# Designing an antibody Fv against a Kitasatospora immunity protein

Our target was the Immunity protein 35 domain-containing protein from Kitasatospora: MLSRSEAHDRAKEFLDQHYVNDPMTIVLQPELTAEHDWAWAVRFDSQEHLDTGDIFKAPFNRLLIVPKDGSPVHLAPTGFTMDQTAHYLGTGEHPGQQTEG

The starting Fv, with its heavy chain (HC) and light chain (LC) each numbered sequentially: VH: EVQLQESGPSLVKPSQTLSLTCSVTGDSISKKGWSWIRKFPGNKLEYMGYINDDGEPYYHPSLKSRISITRDTSKNQYYLQLNSVTTEDTATYYCARVEAEYWGQGTSVTVSS VL: DIVLTQSPATLSVTPGDSVSLSCRASQSVSDRLHWYQQKSHESPRLLIKYGIIQASGIPSRFSGSGSGTDFTLSINSVETEDFGMYFCQQLSRGSSTFGGGTKLEIK

All structures and binding effects here were computed, and it would take experiments to confirm them.

## LC Ser28 to Asp, LC Leu91 to Phe and LC Ser95 to Gln

Together, these mutations were predicted to stabilize the complex. In CDR-L1, LC Ser28 had hydrogen-bonded to the backbone of target Thr78; the aspartate also bonded to that residue and rested against both it and target Phe60. In CDR-L3, LC Phe91 offered a broader hydrophobic surface to the leucine's partners, target Ile55 and Phe56, while LC position 95 stayed peripheral. Either of the first two changes could have helped, and this design became the template for further mutations.

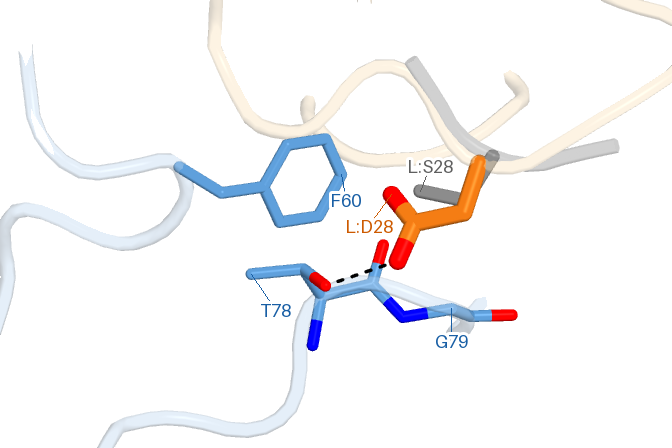
LC Ser28 to Asp, with the old side chain in gray, the new one in orange, and target Phe60, Thr78 and Gly79 in blue. The close-ups each come from a single predicted structure, whose polar contacts are dashed; the text goes by what most predictions agree on, which may be fewer bonds.

## HC Tyr50 to Leu

This single CDR-H2 mutation was predicted to destabilize the complex severely. The tyrosine had lain against target Phe56, and with leucine the antibody could not be placed reliably. Perhaps the shorter, branched side chain could not reach that ring. The template kept its tyrosine.

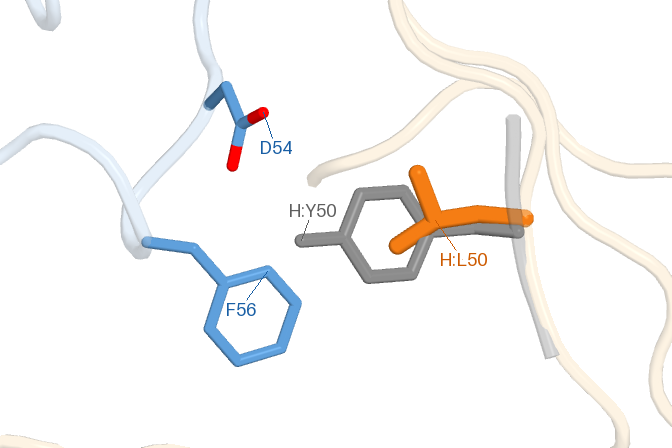
HC Tyr50 to Leu near target Asp54 and Phe56, with the variant laid onto the template's pose.

## HC Ile29 to Val, HC Tyr50 to Arg and HC Asp54 to Glu

Here the prediction was a more stable complex. HC Arg50 preserved the contact with target Phe56, plausibly because arginine is long and ends in a flat, charged group that suits aromatic rings. HC Glu54 kept the aspartate's salt bridge to target Lys57, and HC position 29 made no lasting contact either way. The contacts therefore did not reveal the source of the gain. All three mutations entered the template.

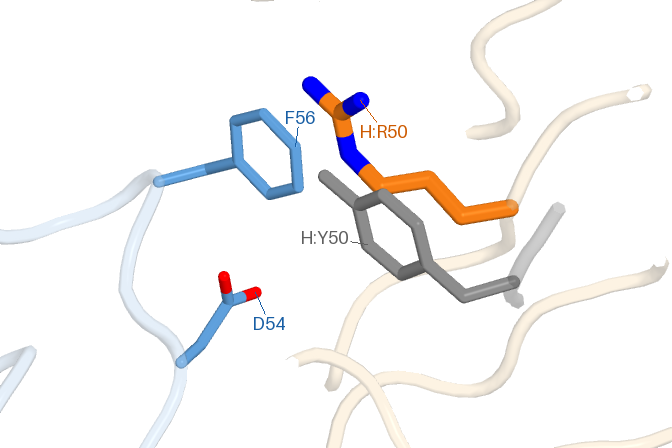
HC Tyr50 to Arg beside target Asp54 and Phe56.

## HC Asp53 to Ser, LC Asp28 to Ser and LC Phe91 to Met

A large destabilization was predicted for this combination. In CDR-H2, HC Ser53 gave up the salt bridge to target Lys57 and only grazed target Thr52. LC Ser28 bonded to the backbone of target Thr78 but let go of Phe60, while LC Met91 still met target Ile55 and Phe56. The losses probably outweighed new contacts from LC Ser92 and Arg93 to target Phe60, and the template stood.

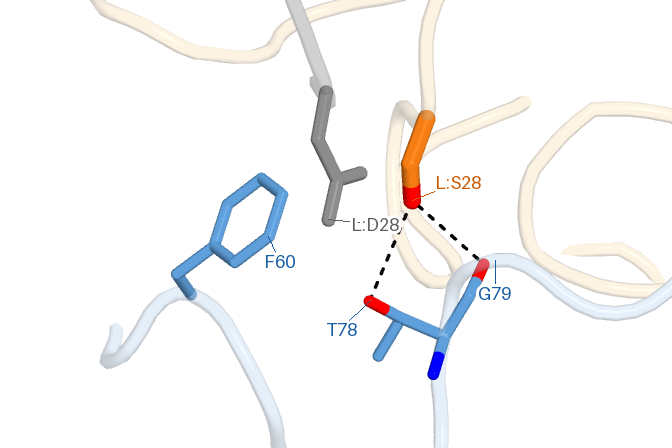
LC Asp28 to Ser with target Phe60, Thr78 and Gly79.

## LC Asp28 to Ser, LC Arg32 to Phe and LC Gly94 to Met

The modelled complex became far less stable, and the design was dropped. In the template, LC Asp28 and Arg32 had both touched target Phe60, while LC Gly94 skimmed target Phe56. No dependable arrangement emerged for the variant, so the damage could not be traced to any one mutation.

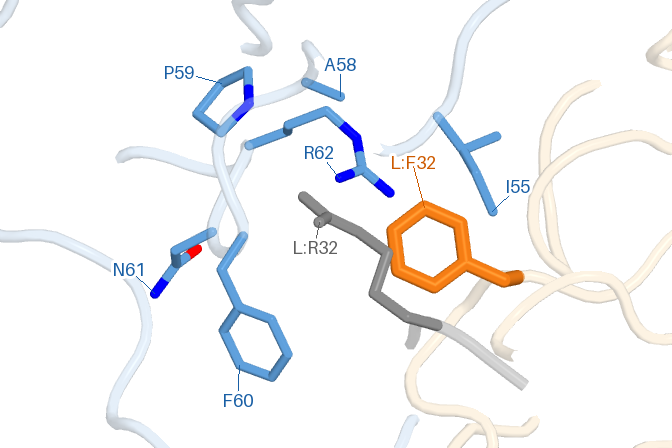
LC Arg32 to Phe with target Ile55 and the stretch from Ala58 to Arg62.

## LC Arg32 to Leu

On its own, this CDR-L1 mutation was predicted to stabilize the complex. Leucine kept the contacts with target Ile55 and Phe60 but surrendered a hydrogen bond to the backbone of target Pro59. Why might that trade have paid? A compact, nonpolar side chain likely suited those hydrophobic neighbors better than a charge did.

Elsewhere, HC Tyr47 reached target Phe56, LC Ser92 reached target Phe60, and LC Ser67 bonded to the backbone of target Phe80, although HC Glu99 and LC Tyr50 each shed some packing. This became the template.

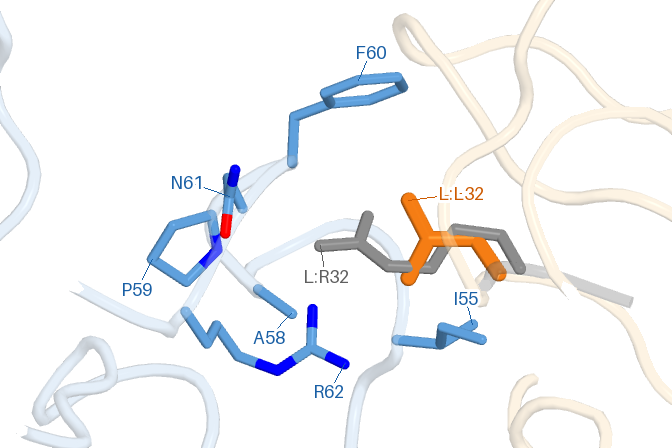
LC Arg32 to Leu with target Ile55 and the stretch from Ala58 to Arg62.

## LC Asp28 to His, LC Ser30 to Val and LC Tyr50 to Leu

Predicted stability fell sharply. LC His28 touched target Gly79 instead of bonding to Thr78, and LC Val30, lacking a hydroxyl, lost the bond to the backbone of target Phe60. In CDR-L2, LC Leu50 lost the tyrosine's hydrogen bond to target His49 and its close fit against His49 and Ile55. Each mutation removed a polar contact, so each may have contributed. None was kept.

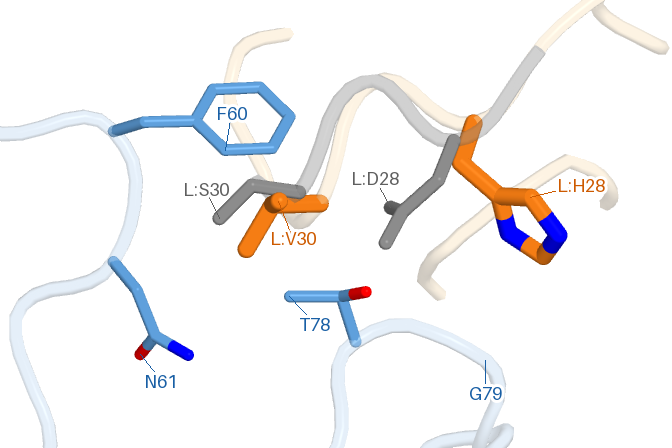
LC Asp28 to His and LC Ser30 to Val with target Phe60, Asn61, Thr78 and Gly79.

## LC Ser96 to Val

This CDR-L3 mutation was predicted to destabilize the complex and was not retained. Valine touched target Phe56 as serine had, but HC Tyr47 lost that ring, LC Leu32 lost target Ile55, and LC Tyr50 no longer packed against target His49. Despite gains elsewhere, the branched side chain seemed to have crowded the site.

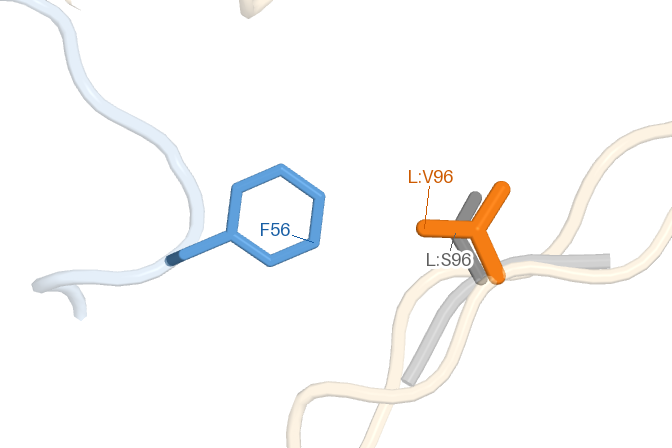
LC Ser96 to Val next to target Phe56.

## LC Asp28 to Ser, LC Leu32 to Met and LC Phe91 to Leu

The computed complex was less stable, so the template remained. Locally, little looked amiss: LC Ser28 bonded to target Thr78, LC Met32 added target Ala58 to its partners, and LC Leu91 still met target Ile55 and Phe56. However, HC Tyr47 and LC Ser96 both lost target Phe56, suggesting a looser fit around that ring.

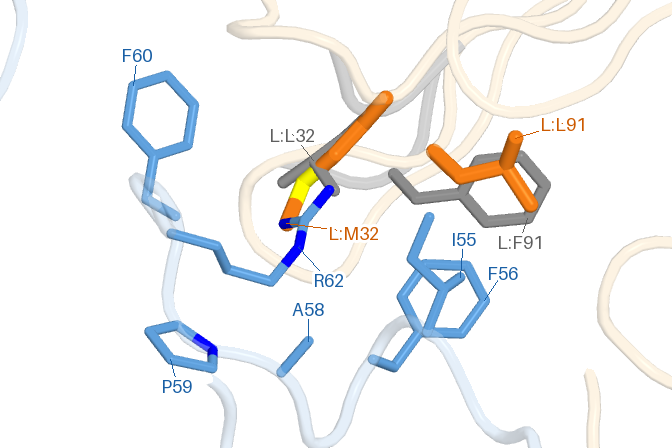
LC Leu32 to Met and LC Phe91 to Leu with target Ile55, Phe56, Ala58 and Phe60.

## HC Asp53 to Ser, LC Tyr50 to Val and LC Gly94 to Ile

These mutations were predicted to destabilize the complex greatly. HC Ser53 could not form the salt bridge to target Lys57, and LC Val50 lost target His49 and scarcely reached Ile55. LC Ile94 stayed at the fringe of target Phe56. The two shortened side chains were the likelier causes, and the design was set aside.

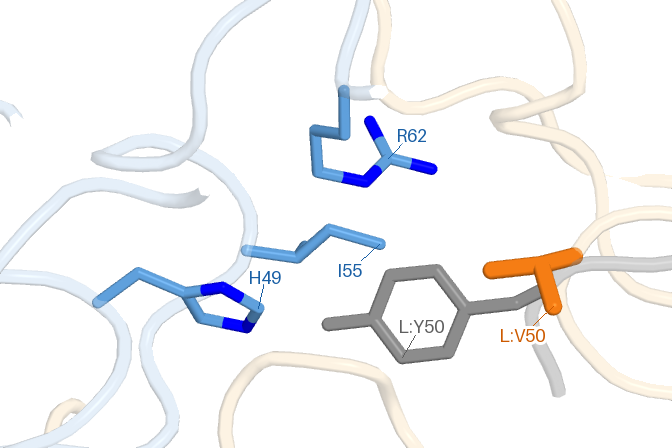
LC Tyr50 to Val with target His49, Ile55 and Arg62.

## HC Glu99 to Asp

Shortening this CDR-H3 side chain left predicted stability essentially unchanged. Glutamate had rested on target Gly53, which aspartate only brushed. LC Ser67 also lost its bond to target Phe80, and LC Arg93 its contact with target Phe60, so these interactions apparently mattered little. The template kept glutamate.

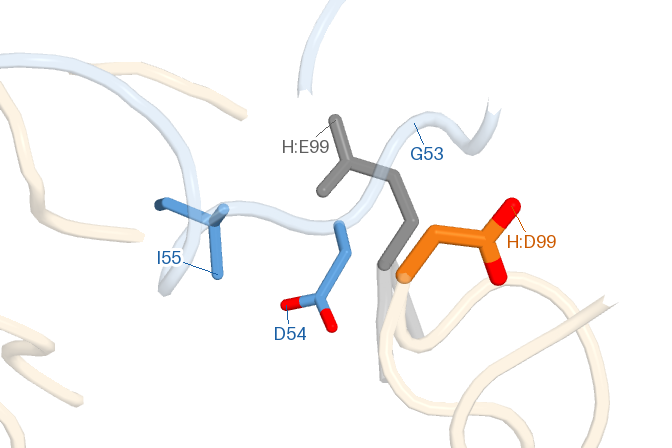
HC Glu99 to Asp near target Gly53, Asp54 and Ile55.

## LC Asp28 to Pro, LC Asp31 to Glu and LC Arg93 to Lys

For this design, the prediction was strong destabilization. LC Glu31 kept the salt bridge to target Arg62 and added one to Arg43, while LC Lys93 still touched target Phe60. But LC Pro28 lost the hydrogen bond to target Thr78, and LC Ser30 slipped off that same residue. The extra charge pair apparently could not make up for a disturbed CDR-L1. Nothing was carried forward.

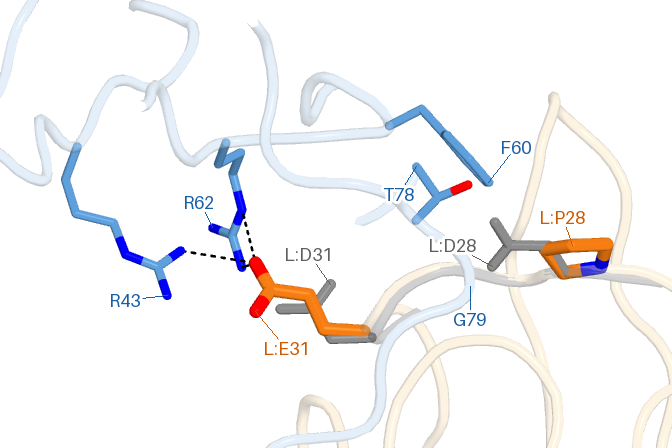
LC Asp28 to Pro and LC Asp31 to Glu with target Arg43, Phe60, Arg62 and Thr78.

## LC Ser92 to Thr, LC Gly94 to Asp and LC Ser96 to Gly

This CDR-L3 combination was predicted neither to stabilize nor to destabilize the complex appreciably. LC Thr92 maintained the contact with target Phe60, though LC Arg93 lost it. LC Asp94 remained marginal, and LC Gly96 gave up most of the contact with target Phe56. The loop seemed to tolerate these changes, but the template stayed as it was.

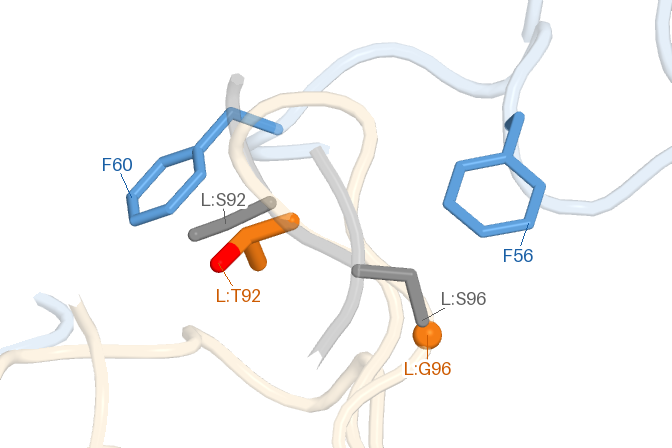
LC Ser92 to Thr and LC Ser96 to Gly with target Phe56 and Phe60.

## HC Gly33 to Thr, LC Phe91 to Leu and LC Arg93 to Gly

A loss of stability was predicted, and the design went no further. In CDR-H1, HC Thr33 gained a hydrogen bond to target Asp54. LC Leu91 met target Ile55 and Phe56 with a smaller side chain, LC Gly93 lost target Phe60, and LC Tyr50 stopped packing against target His49. Poorer light-chain packing may have outweighed the new bond.

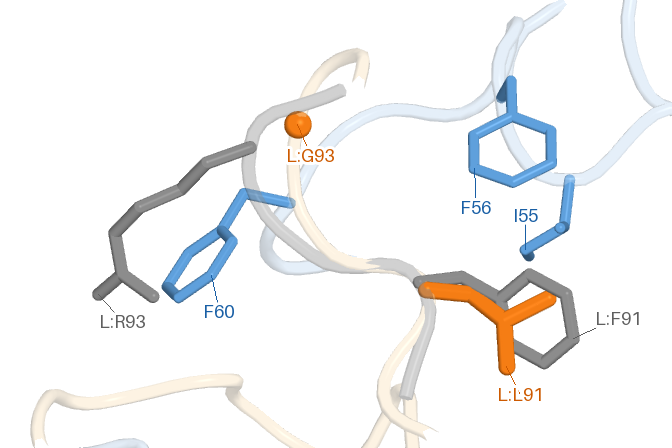
LC Phe91 to Leu and LC Arg93 to Gly with target Ile55, Phe56 and Phe60.

## LC Asp31 to Asn, LC Ser92 to Asp and LC Arg93 to Asn

This set was predicted to destabilize the complex heavily. LC Asn31 reduced the salt bridge with target Arg62 to a hydrogen bond. LC Asp92 put a charge against the nonpolar ring of target Phe60, and LC Asn93 lost touch with that ring. Either the missing charge pair or the misplaced acid could have been costly. The template held.

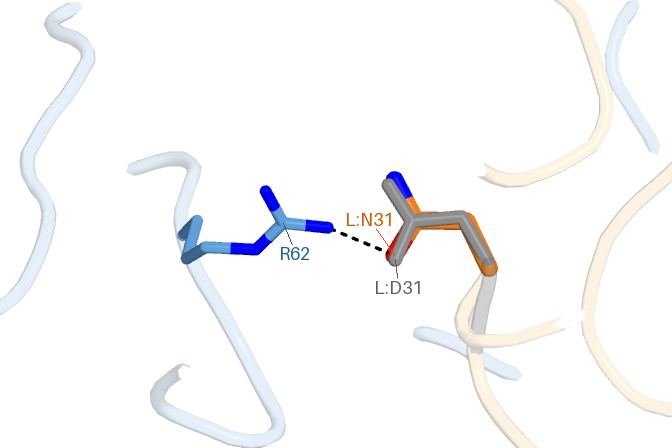
LC Asp31 to Asn beside target Arg62.

## LC Phe91 to Leu, LC Gly94 to Lys and LC Ser96 to Leu

Computed stability dropped steeply. LC Leu91 retained target Ile55 but lost Phe56, which LC Lys94 and Leu96 both touched. Meanwhile HC Tyr47 lost that ring, HC Val98 lost target Asp54, and HC Glu54 lost its salt bridge to target Lys57. Added bulk in CDR-L3 may have shifted the target against the heavy chain. The design was discarded.

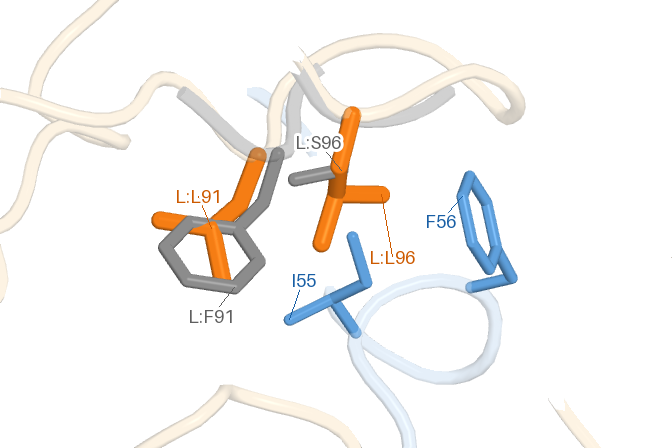
LC Phe91 to Leu and LC Ser96 to Leu near target Ile55 and Phe56, with the template laid onto the new pose.

## HC Arg50 to Trp, HC Glu99 to Tyr and LC Tyr50 to Asn

The complex was predicted to be much less stable, leaving the template in place. HC Arg50 had contacted target Phe56, HC Glu99 target Gly53, and LC Tyr50 target His49 and Ile55. Large rings might have crowded the heavy-chain side while asparagine left a gap, but without a trustworthy structure that remained a guess.

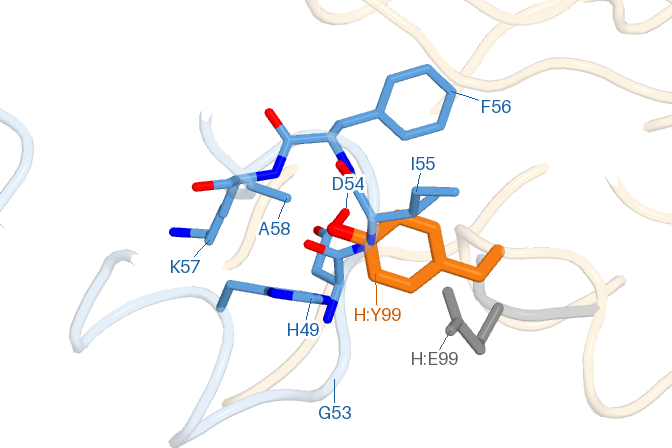
HC Glu99 to Tyr near target His49 and Gly53 through Ala58, with the variant laid onto the template's pose.

## HC Gly33 to Leu, HC Arg50 to Asn and LC Gly94 to Glu

Severe destabilization was predicted, and these mutations were not adopted. HC Gly33 had sat at the edge of target Asp54, LC Gly94 at the edge of target Phe56, and HC Arg50 against that ring. The variant's placement was too uncertain to read, though a loss of reach at HC position 50 would have echoed the earlier leucine result.

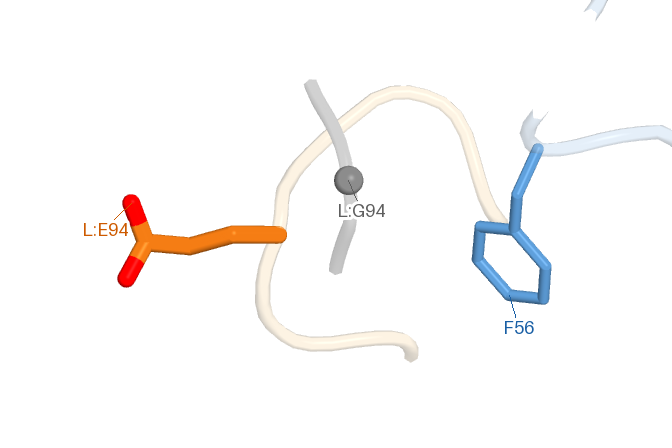
LC Gly94 to Glu near target Phe56, with the variant laid onto the template's pose.

## What the predictions favored

The best design overall was the template that acquired LC Arg32 to Leu: VH: EVQLQESGPSLVKPSQTLSLTCSVTGDSVSKKGWSWIRKFPGNKLEYMGRINDEGEPYYHPSLKSRISITRDTSKNQYYLQLNSVTTEDTATYYCARVEAEYWGQGTSVTVSS VL: DIVLTQSPATLSVTPGDSVSLSCRASQDVSDLLHWYQQKSHESPRLLIKYGIIQASGIPSRFSGSGSGTDFTLSINSVETEDFGMYFCQQFSRGQSTFGGGTKLEIK

It also carried LC Ser28 to Asp, Leu91 to Phe and Ser95 to Gln, along with HC Ile29 to Val, Tyr50 to Arg and Asp54 to Glu. Its complex was predicted to be far more stable than the starting one, with moderate confidence in the modelled interface.

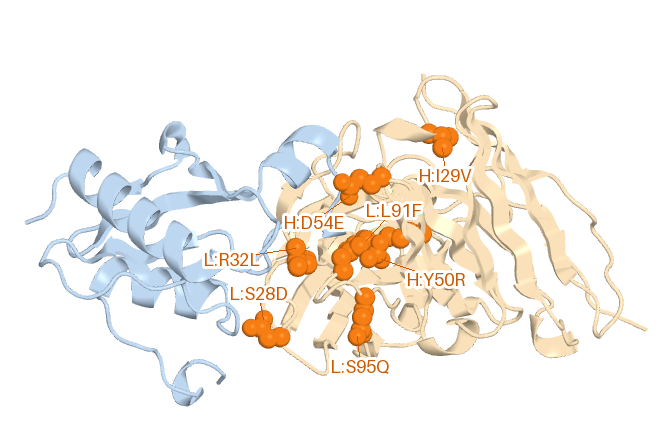
The whole final complex, with the target in pale blue, the binder in pale orange, and side chains that differed from the start as orange spheres.

So what did this target want? The predictions favored a snug cover over target Ile55, Phe56 and Phe60: leucine at LC 32, phenylalanine at LC 91, tyrosine at LC 50, and a long side chain with a flat end, arginine or tyrosine, at HC 50. Around that core they favored acids at HC 53 and 54 facing target Lys57, aspartate at LC 31 facing target Arg62, and hydrogen bonds from LC Asp28, Ser30 and Tyr50 to target Thr78, the Phe60 backbone and His49, respectively. Only the gain from LC Leu32 was isolated; most other preferences were inferred from combined mutations.

The clearest things to avoid were leucine at HC 50 and valine at LC 96, each predicted to destabilize the complex by itself. More broadly, the predictions disfavored designs that removed the paired acids, trimmed the light-chain aromatics or crowded target Phe56, even when new contacts appeared elsewhere.